Reading the interface between a nanobody and a grass HMA domain

The target is an HMA (heavy-metal-associated) domain-containing protein from the grass family, Poaceae.

Target sequence: MSDKFYRMTVRMSIDCNGCYKRIRRVLLQMQEDLDSHLIDRKQQRVSVCGAFVPQDVAIKLRNKANRRVEILEIKEIDAGDGHRP

Starting nanobody: QVQLVESGGGSVQAGGSLRLSCAASGTTSSIKTFGWFRQAPGKEREGVAALLREYEITYYADSVKGRFTVSLDNAKNTVYLQMNSLKPEDTALYYCAAARTDDLLGLKPEDFDYWGQGTQVTVSA

In silico complex, binder last:
């Protein structure tokens, strides 16, 4: 479990309605790790936010959705970063 | 004990392609992550790409996204880096690396346990 809050974006194939529904179901099952999620079918991307370990979420998503995952971005969201000019 | 041997480096013109290979030998069952790093003259070694072996989850540096692809042939214990649309700024010594951990945060050299000797890639304008 991470003490840090992240936004992670991954690329996944979401080119069918069944694919979309499976990915959505998987994300809802991960509510303990995720504060929010966004599925972008047009860009074939999934974004997640929460206090998680990025690799653990990526692994769960890959395994439960049974699809390749490419991590596009991991951004730490830290209240301390708001102090910087 | 793991040994990593890179191959496939060379010289190409900008816009060209190269495919690097990294053959792993020894106690390769301990490897959870493969990585590619590069070091240009006068610069620090930087992460290029990583692949989590069991899951084939991939991660790329921003500077190479959409142009480079990492892949794995588990049967041959060989990881590849397909480099397309090469630019002069891709010129560097490219290193294969392997780690016993699957931590992908930040492609940090200190997280990798085993390293190859490198293969030179030169991209001319």
């Amino acid at each position: 479990m991470s003490d840090k809050f992240y936004r992670m974006t991954v690329r996944m194939s979401i080119d069918c309605n069944g694919c979309y529904k499976r990915i959505r179901r998987v994300l809802l099952q991960m509510q303990e790790d995720l504060d929010s999620h966004l599925i972008d079918r047009k860009q074939q991307r999934v974004s997640v936010c929460g206090a998680f370990v990025p690799q653990d979420v990526a692994i769960k998503l890959r395994n439960k959705a049974n699809r390749r995952v490419e991590i596009l971005e991991i951004k730490e969201i830290d209240a301390g970063d708001g102090h910087r000019p | 004990q793991v040994q990593l041997v890179e191959s496939g480096g060379g010289s190409v013109q900008a816009g060209g392609s190269l495919r690097l290979s990294c053959a792993a030998s020894g106690t390769t069952s301990s490897i959870k992550t493969f990585g590619w790093f590069r070091q240009a003259p006068g610069k620090e070694r930087e992460g290029v790409a990583a692949l989590l072996r069991e899951y084939e989850i991939t991660y790329y540096a921003d500077s190479v996204k959409g142009r480079f692809t990492v892949s794995l042939d588990n049967a041959k214990n060989t990881v590849y880096l397909q480099m397309n649309s090469l630019k002069p700024e891709d010129t560097a010594l490219y290193y294969c690396a392997a780690a016993r951990t699957d931590d992908l945060l930040g492609l940090k050299p200190e997280d990798f346990d085993y390293w190859g000797q490198g293969t030179q890639v030169t991209v001319s304008a």

The site spans a helical face (Gln55, Ala58, Ile59, Arg62, Asn63), loop residues Arg68 and Val69, and a strand from Glu70 to Ile74. Numbering is sequential along each chain, with no antibody scheme. All structures and outcomes here come from computer models, and none has been checked by experiment.

Initially, the nanobody's CDR2 lays Leu52, Tyr55 and Ile57 against the target helix, while Thr58 and Tyr59 follow the target strand. Framework residues Tyr60 and Lys65 also meet that strand, and CDR3 reaches the target's Gln55, Pro54 and Tyr6. Every mutation is in the nanobody, and each variant is built on and compared with the best design so far.

Leu52Asn, Ile57Val, Asp102Phe and Leu104Val together give a large predicted loss, with no reliable binding pose. Ile57 originally nestles among the target's Ala58, Ile59, Arg62, Val69 and Ile71, and Leu52 rests on target Ile59. Reducing both hydrophobic side chains could weaken that patch, although the CDR3 mutations may contribute.

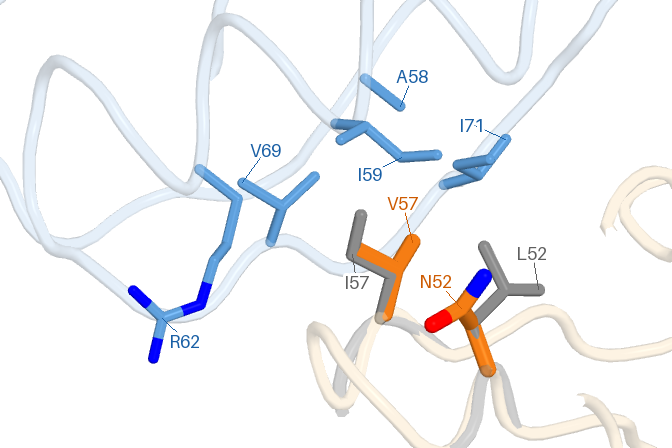
Ile57Val and Leu52Asn overlaid on the earlier pose near target Ile59, Arg62 and Ile71, with old side chains gray, new ones orange and target residues blue. Only one of the repeated predictions is pictured each time, with dashes for its possible hydrogen bonds; the text follows the consensus of the predictions, so the two can differ.

Tyr59Glu scores far below the starting design, and the model cannot place it with confidence. The CDR2 tyrosine lies against the target's Ile71. A carboxylate probably suits that greasy neighbor poorly, since burying a charge without a partner is costly.

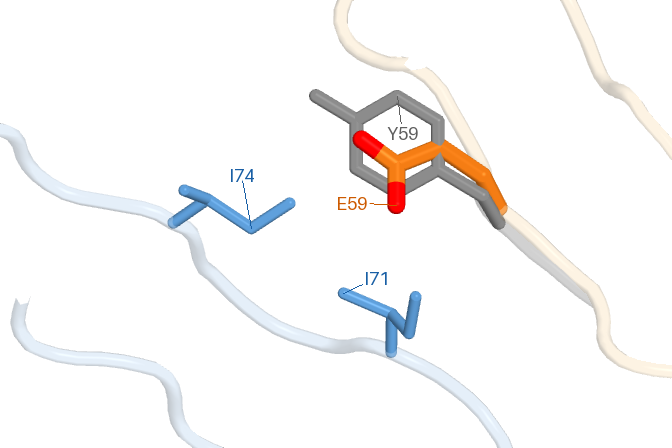
Tyr59Glu overlaid on the earlier pose beside target Ile71 and Ile74.

Combining Leu52Phe, Ile57Leu, Leu104Ile and Leu105Glu is predicted to be severely damaging. No dependable pose remains. The CDR2 mutations stay hydrophobic but change shape against the helix, while Glu105 puts a charge where leucine met the target's Tyr6 and Pro54. Either could be responsible.

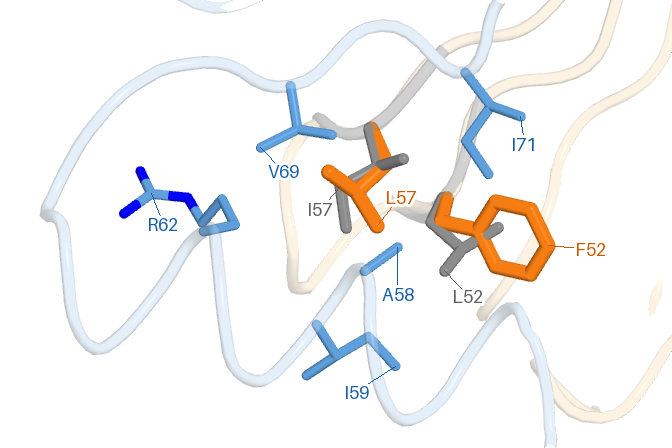
Ile57Leu and Leu52Phe overlaid on the earlier pose near target Ala58, Ile59 and Val69.

Ile57Val alone is expected to reduce affinity sharply. Valine is just one carbon shorter, yet the complex becomes uncertain. Isoleucine sits between the target's helix and strand, so I infer that it fills this space closely. This mutation could by itself account for the first variant's result.

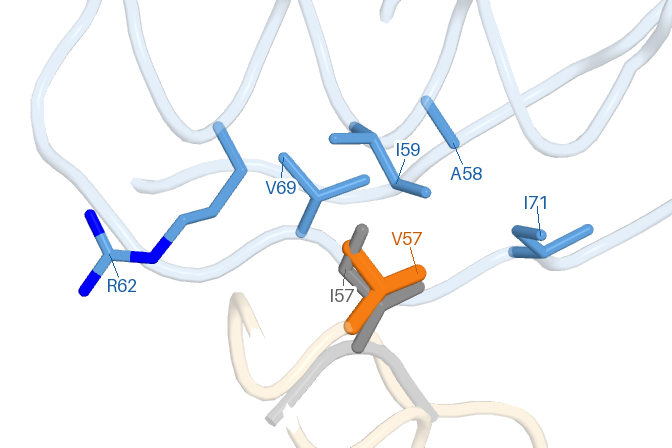
Ile57Val among target Ala58, Ile59, Arg62, Val69 and Ile71.

Leu52Met brings a predicted gain and becomes the best design so far. Methionine keeps leucine's contact with the target's Ile59 and also reaches its Gln55. The longer, unbranched side chain may follow the helix surface better.

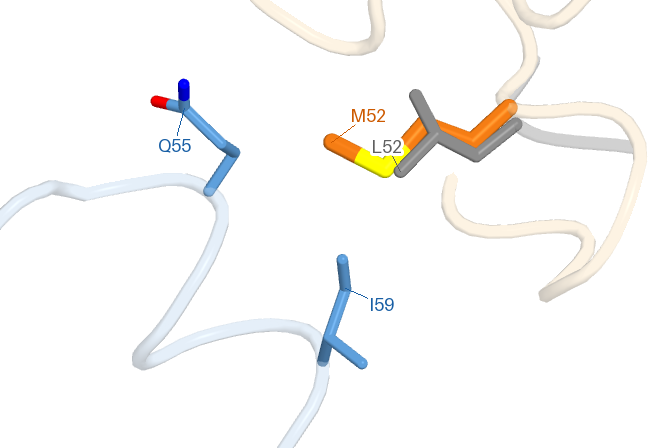
Leu52Met beside target Gln55 and Ile59.

With Thr58Tyr, the design is far inferior by the score and has no convincing pose. Thr58 in CDR2 forms backbone-to-backbone hydrogen bonds with the target's Val69 and Ile71, as in a beta sheet. Tyrosine has the same backbone groups, so the contacts don't directly explain the loss. Threonine's small, beta-branched side chain may help hold the required shape.

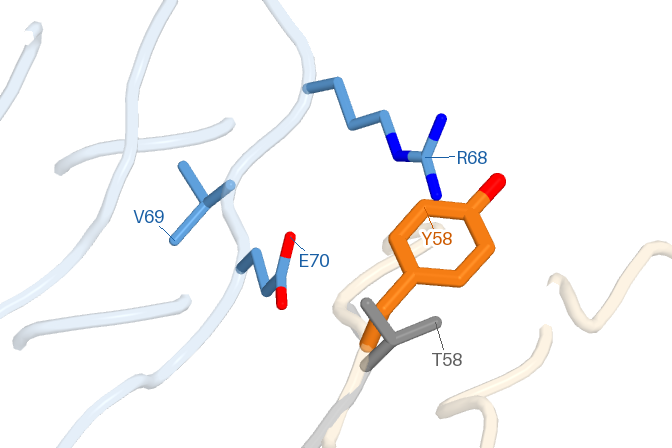
Thr58Tyr near target Arg68, Val69 and Glu70.

The CDR3 mutations Ala99Gly, Thr101Ser, Leu107Pro and Lys108Ser add up to a predicted loss. None of these positions touches the target consistently before or after. Any explanation is therefore indirect, perhaps a change in loop shape or flexibility.

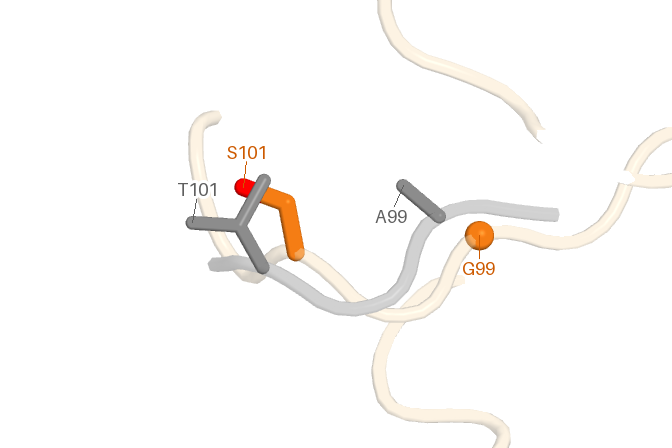
Ala99Gly and Thr101Ser, with no target residue close enough to draw.

A variant carrying Ile57Pro, Asp102Pro, Asp103Gly and Leu105Ser scores far below the Met52 design, and its placement is unresolved. Proline removes the isoleucine between helix and strand and constrains the backbone beside Thr58. Serine also gives up leucine's hydrophobic contact with target Pro54 and Ile74. Position 57 is the likeliest culprit, given its sensitivity.

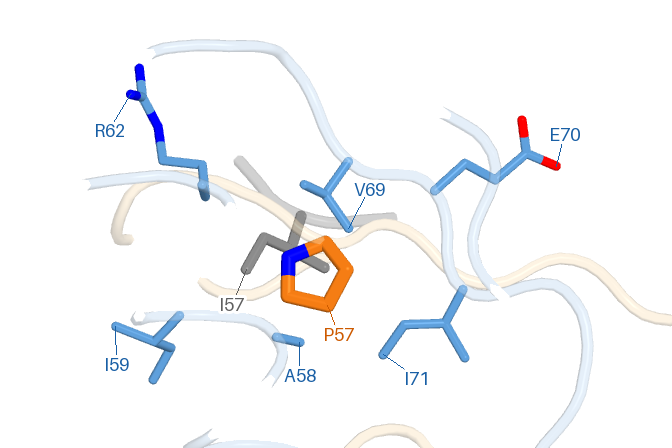
Ile57Pro overlaid on the earlier pose near target Ile59, Val69 and Ile71.

Met52Trp, Thr58Pro, Tyr59Phe and Asp102Lys are jointly expected to reduce affinity greatly. The model finds no trustworthy arrangement. Proline lacks the backbone NH that strand pairing uses, and tryptophan may crowd the target's Gln55 and Ile59. The milder Phe59 cannot be judged in this company.

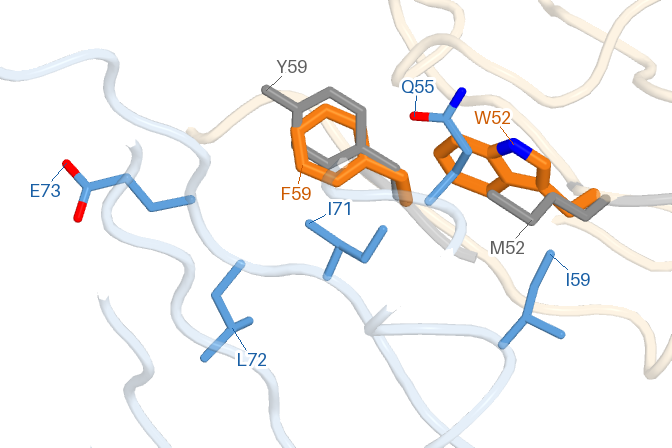
Tyr59Phe and Met52Trp overlaid on the earlier pose near target Gln55, Ile59 and Ile71.

A large predicted loss follows from Glu56His, Thr58Tyr, Asp103Gln and Leu105Val, again without a settled pose. Histidine replaces a CDR2 glutamate that forms a salt bridge with the target's Arg68. But Thr58Tyr is already heavily penalized alone, so this says little about the other mutations.

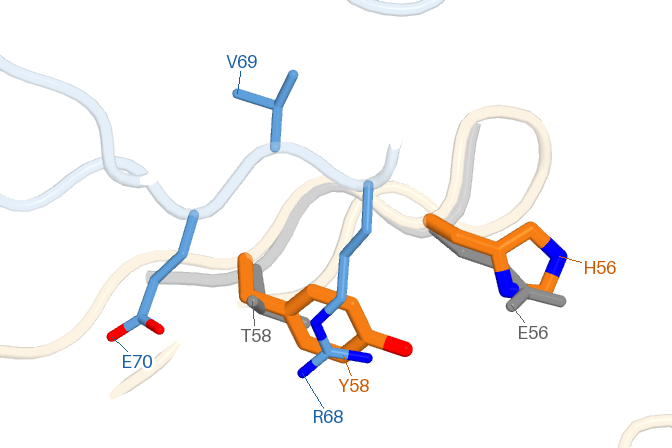
Thr58Tyr and Glu56His near target Arg68, Val69 and Glu70.

Met52Leu, Glu54Lys, Arg100Ser and Leu105Val make a variant that is much inferior by the score and cannot be placed reliably. Returning to Leu52 undoes the earlier gain, and valine shortens the side chain facing target Pro54 and Ile74. Nanobody Glu54 and Arg100 have no persistent target contacts to lose. These contacts don't clearly explain so large a drop.

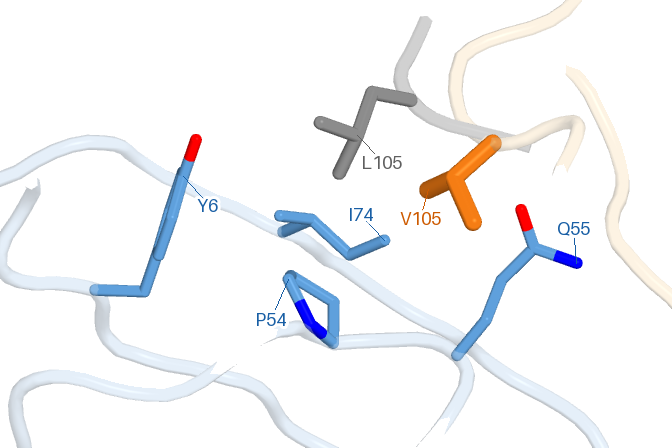
Leu105Val near target Tyr6, Pro54, Gln55 and Ile74.

Tyr59Met is predicted to be advantageous, and it joins Met52 in the best design so far. Both side chains lie against the target's Ile71, so no new partner explains the gain. Alongside the glutamate result, it suggests that this position favors a nonpolar surface and needs no aromatic ring.

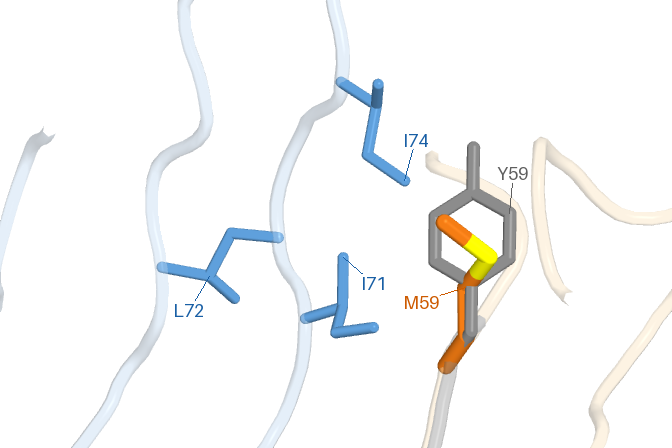
Tyr59Met beside target Ile71, Leu72 and Ile74.

Thr33Ala, Met52Asn, Glu56Asp and Asp103Arg score below the design with both methionines. Arg103 trades contact with the target's Gln55 for packing on its Val53 and a salt bridge to its Asp56, and the nanobody's Leu104 gains a backbone hydrogen bond to Gln55. However, Asn52 only grazes target Ile59, where methionine packed, which may outweigh those additions. Position 33 in CDR1 makes no steady contact either way, and nanobody position 56 still just brushes target Arg68 and Val69.

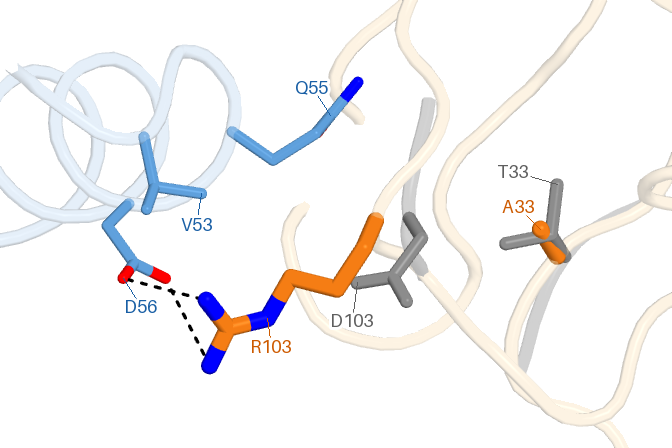
Asp103Arg and Thr33Ala, with target Val53, Gln55 and Asp56.

The set Thr58Gly, Asp103Glu, Leu104Ile and Leu105Gln is predicted to be very damaging and leaves the pose undetermined. Glycine may make the strand-pairing backbone too flexible, while glutamine replaces a hydrophobic contact with the target's Pro54. Their shares cannot be separated from the other mutations.

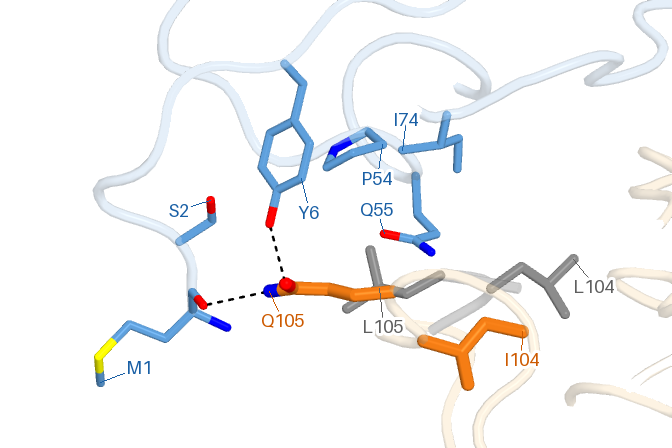
Leu105Gln and Leu104Ile near target Tyr6, Pro54, Gln55 and Ile74.

Asp103Gly is predicted to be tolerated, scoring about level, and is not carried forward. Aspartate rests against the target's Gln55, whereas glycine hardly reaches it. That side-chain contact seems to contribute little.

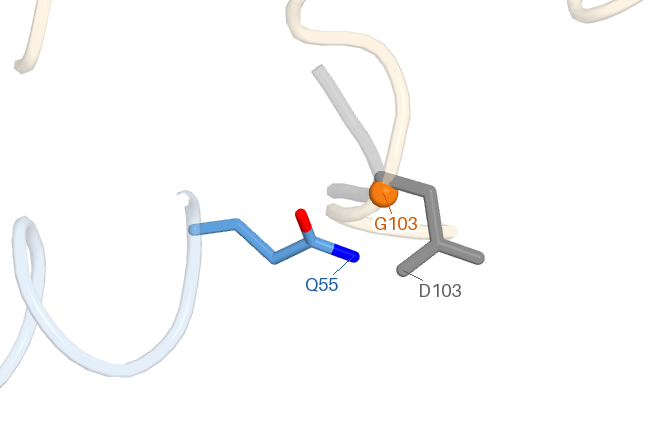
Asp103Gly beside target Gln55.

Glu56Trp, Asp103Gly, Leu104Gly and Leu105Ile together are expected to enhance affinity greatly, and all enter the best design so far. Trp56 packs against the target's Arg68, which glutamate only skims in the parent design, and aromatic rings generally pair well with arginine. Ile105 meets target Ile71, whereas leucine met Pro54. Gly104 loses a faint contact, Gly103 stays marginal, and the nanobody's Met52 gains packing on target Gln55, as does Asp102 on Gln55 and Ile59. The glycines may let CDR3 resettle, but no single mutation can take the credit.

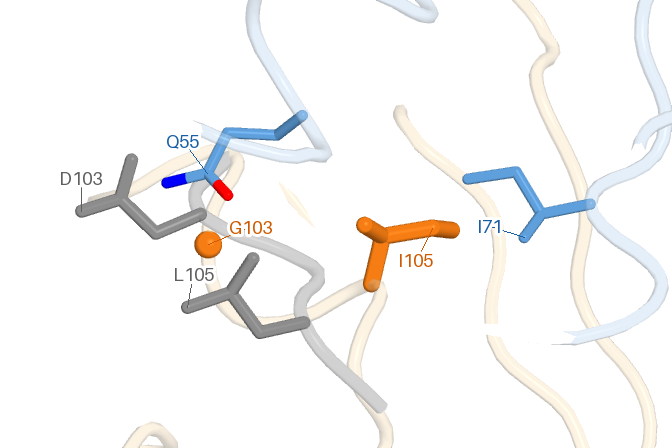
Leu105Ile and Asp103Gly near target Gln55 and Ile71, with the old binder overlaid on the new pose.

Trp56Phe, Ile57Leu, Gly103Asp and Gly106Asn produce a steep predicted loss, with no credible pose. Phenylalanine offers the target's Arg68 a smaller ring, and side chains replace glycines lying near its Gln55 and Ile74. Leucine also branches differently from Ile57, which would matter in a snug space, although it is never tried alone.

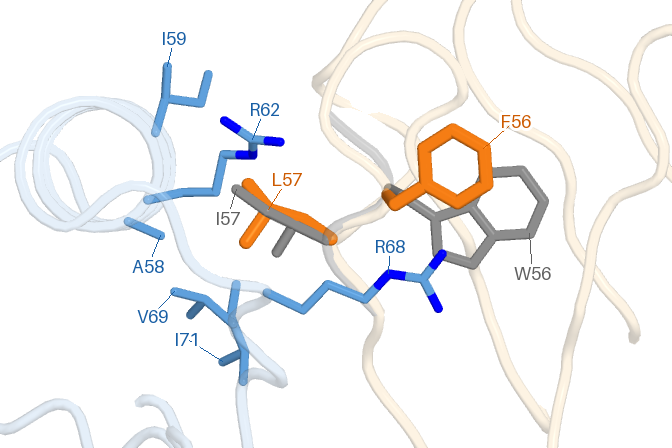
Ile57Leu and Trp56Phe near target Ile59, Arg62, Arg68 and Ile71.

The best design overall carries Leu52Met, Glu56Trp, Tyr59Met, Asp103Gly, Leu104Gly and Leu105Ile. It scores far above the start and has a confidently modelled interface.

Final nanobody: QVQLVESGGGSVQAGGSLRLSCAASGTTSSIKTFGWFRQAPGKEREGVAALMREYWITMYADSVKGRFTVSLDNAKNTVYLQMNSLKPEDTALYYCAAARTDGGIGLKPEDFDYWGQGTQVTVSA

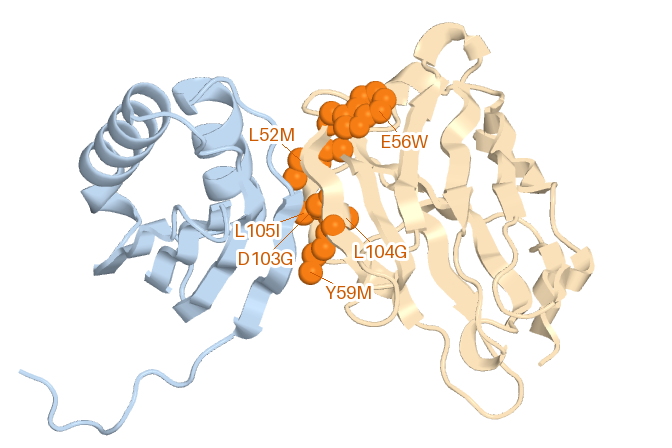
The final complex, with the target pale blue, the nanobody pale orange and side chains that differ from the start as orange spheres.

The predictions favor a CDR2 that fits closely between the target's helix and strand. Keep Ile57 for the space around target Ala58, Ile59, Arg62, Val69 and Ile71, and Thr58 for backbone pairing with the strand. They also favor flexible, nonpolar methionines at nanobody position 52, against the helix, and position 59, against target Ile71. Trp56 against target Arg68, glycines at 103 and 104, and Ile105 against target Ile71 are supported as a group.

The nanobody's Tyr55 covers target Ile59, Arg62 and Asn63 and makes a backbone hydrogen bond with Arg62. Its Tyr60 meets target Glu70, and its Lys65 hydrogen-bonds to the backbone of target Leu72. These three are never mutated, so their preferences are unknown.

The predictions argue against shortening Ile57, putting a bulky ring at 58 or placing a negative charge at 59. With less certainty, they also disfavor other replacements at 57 and 58, polar side chains at 52 and 105, and wholesale changes to CDR3 residues that make no contact.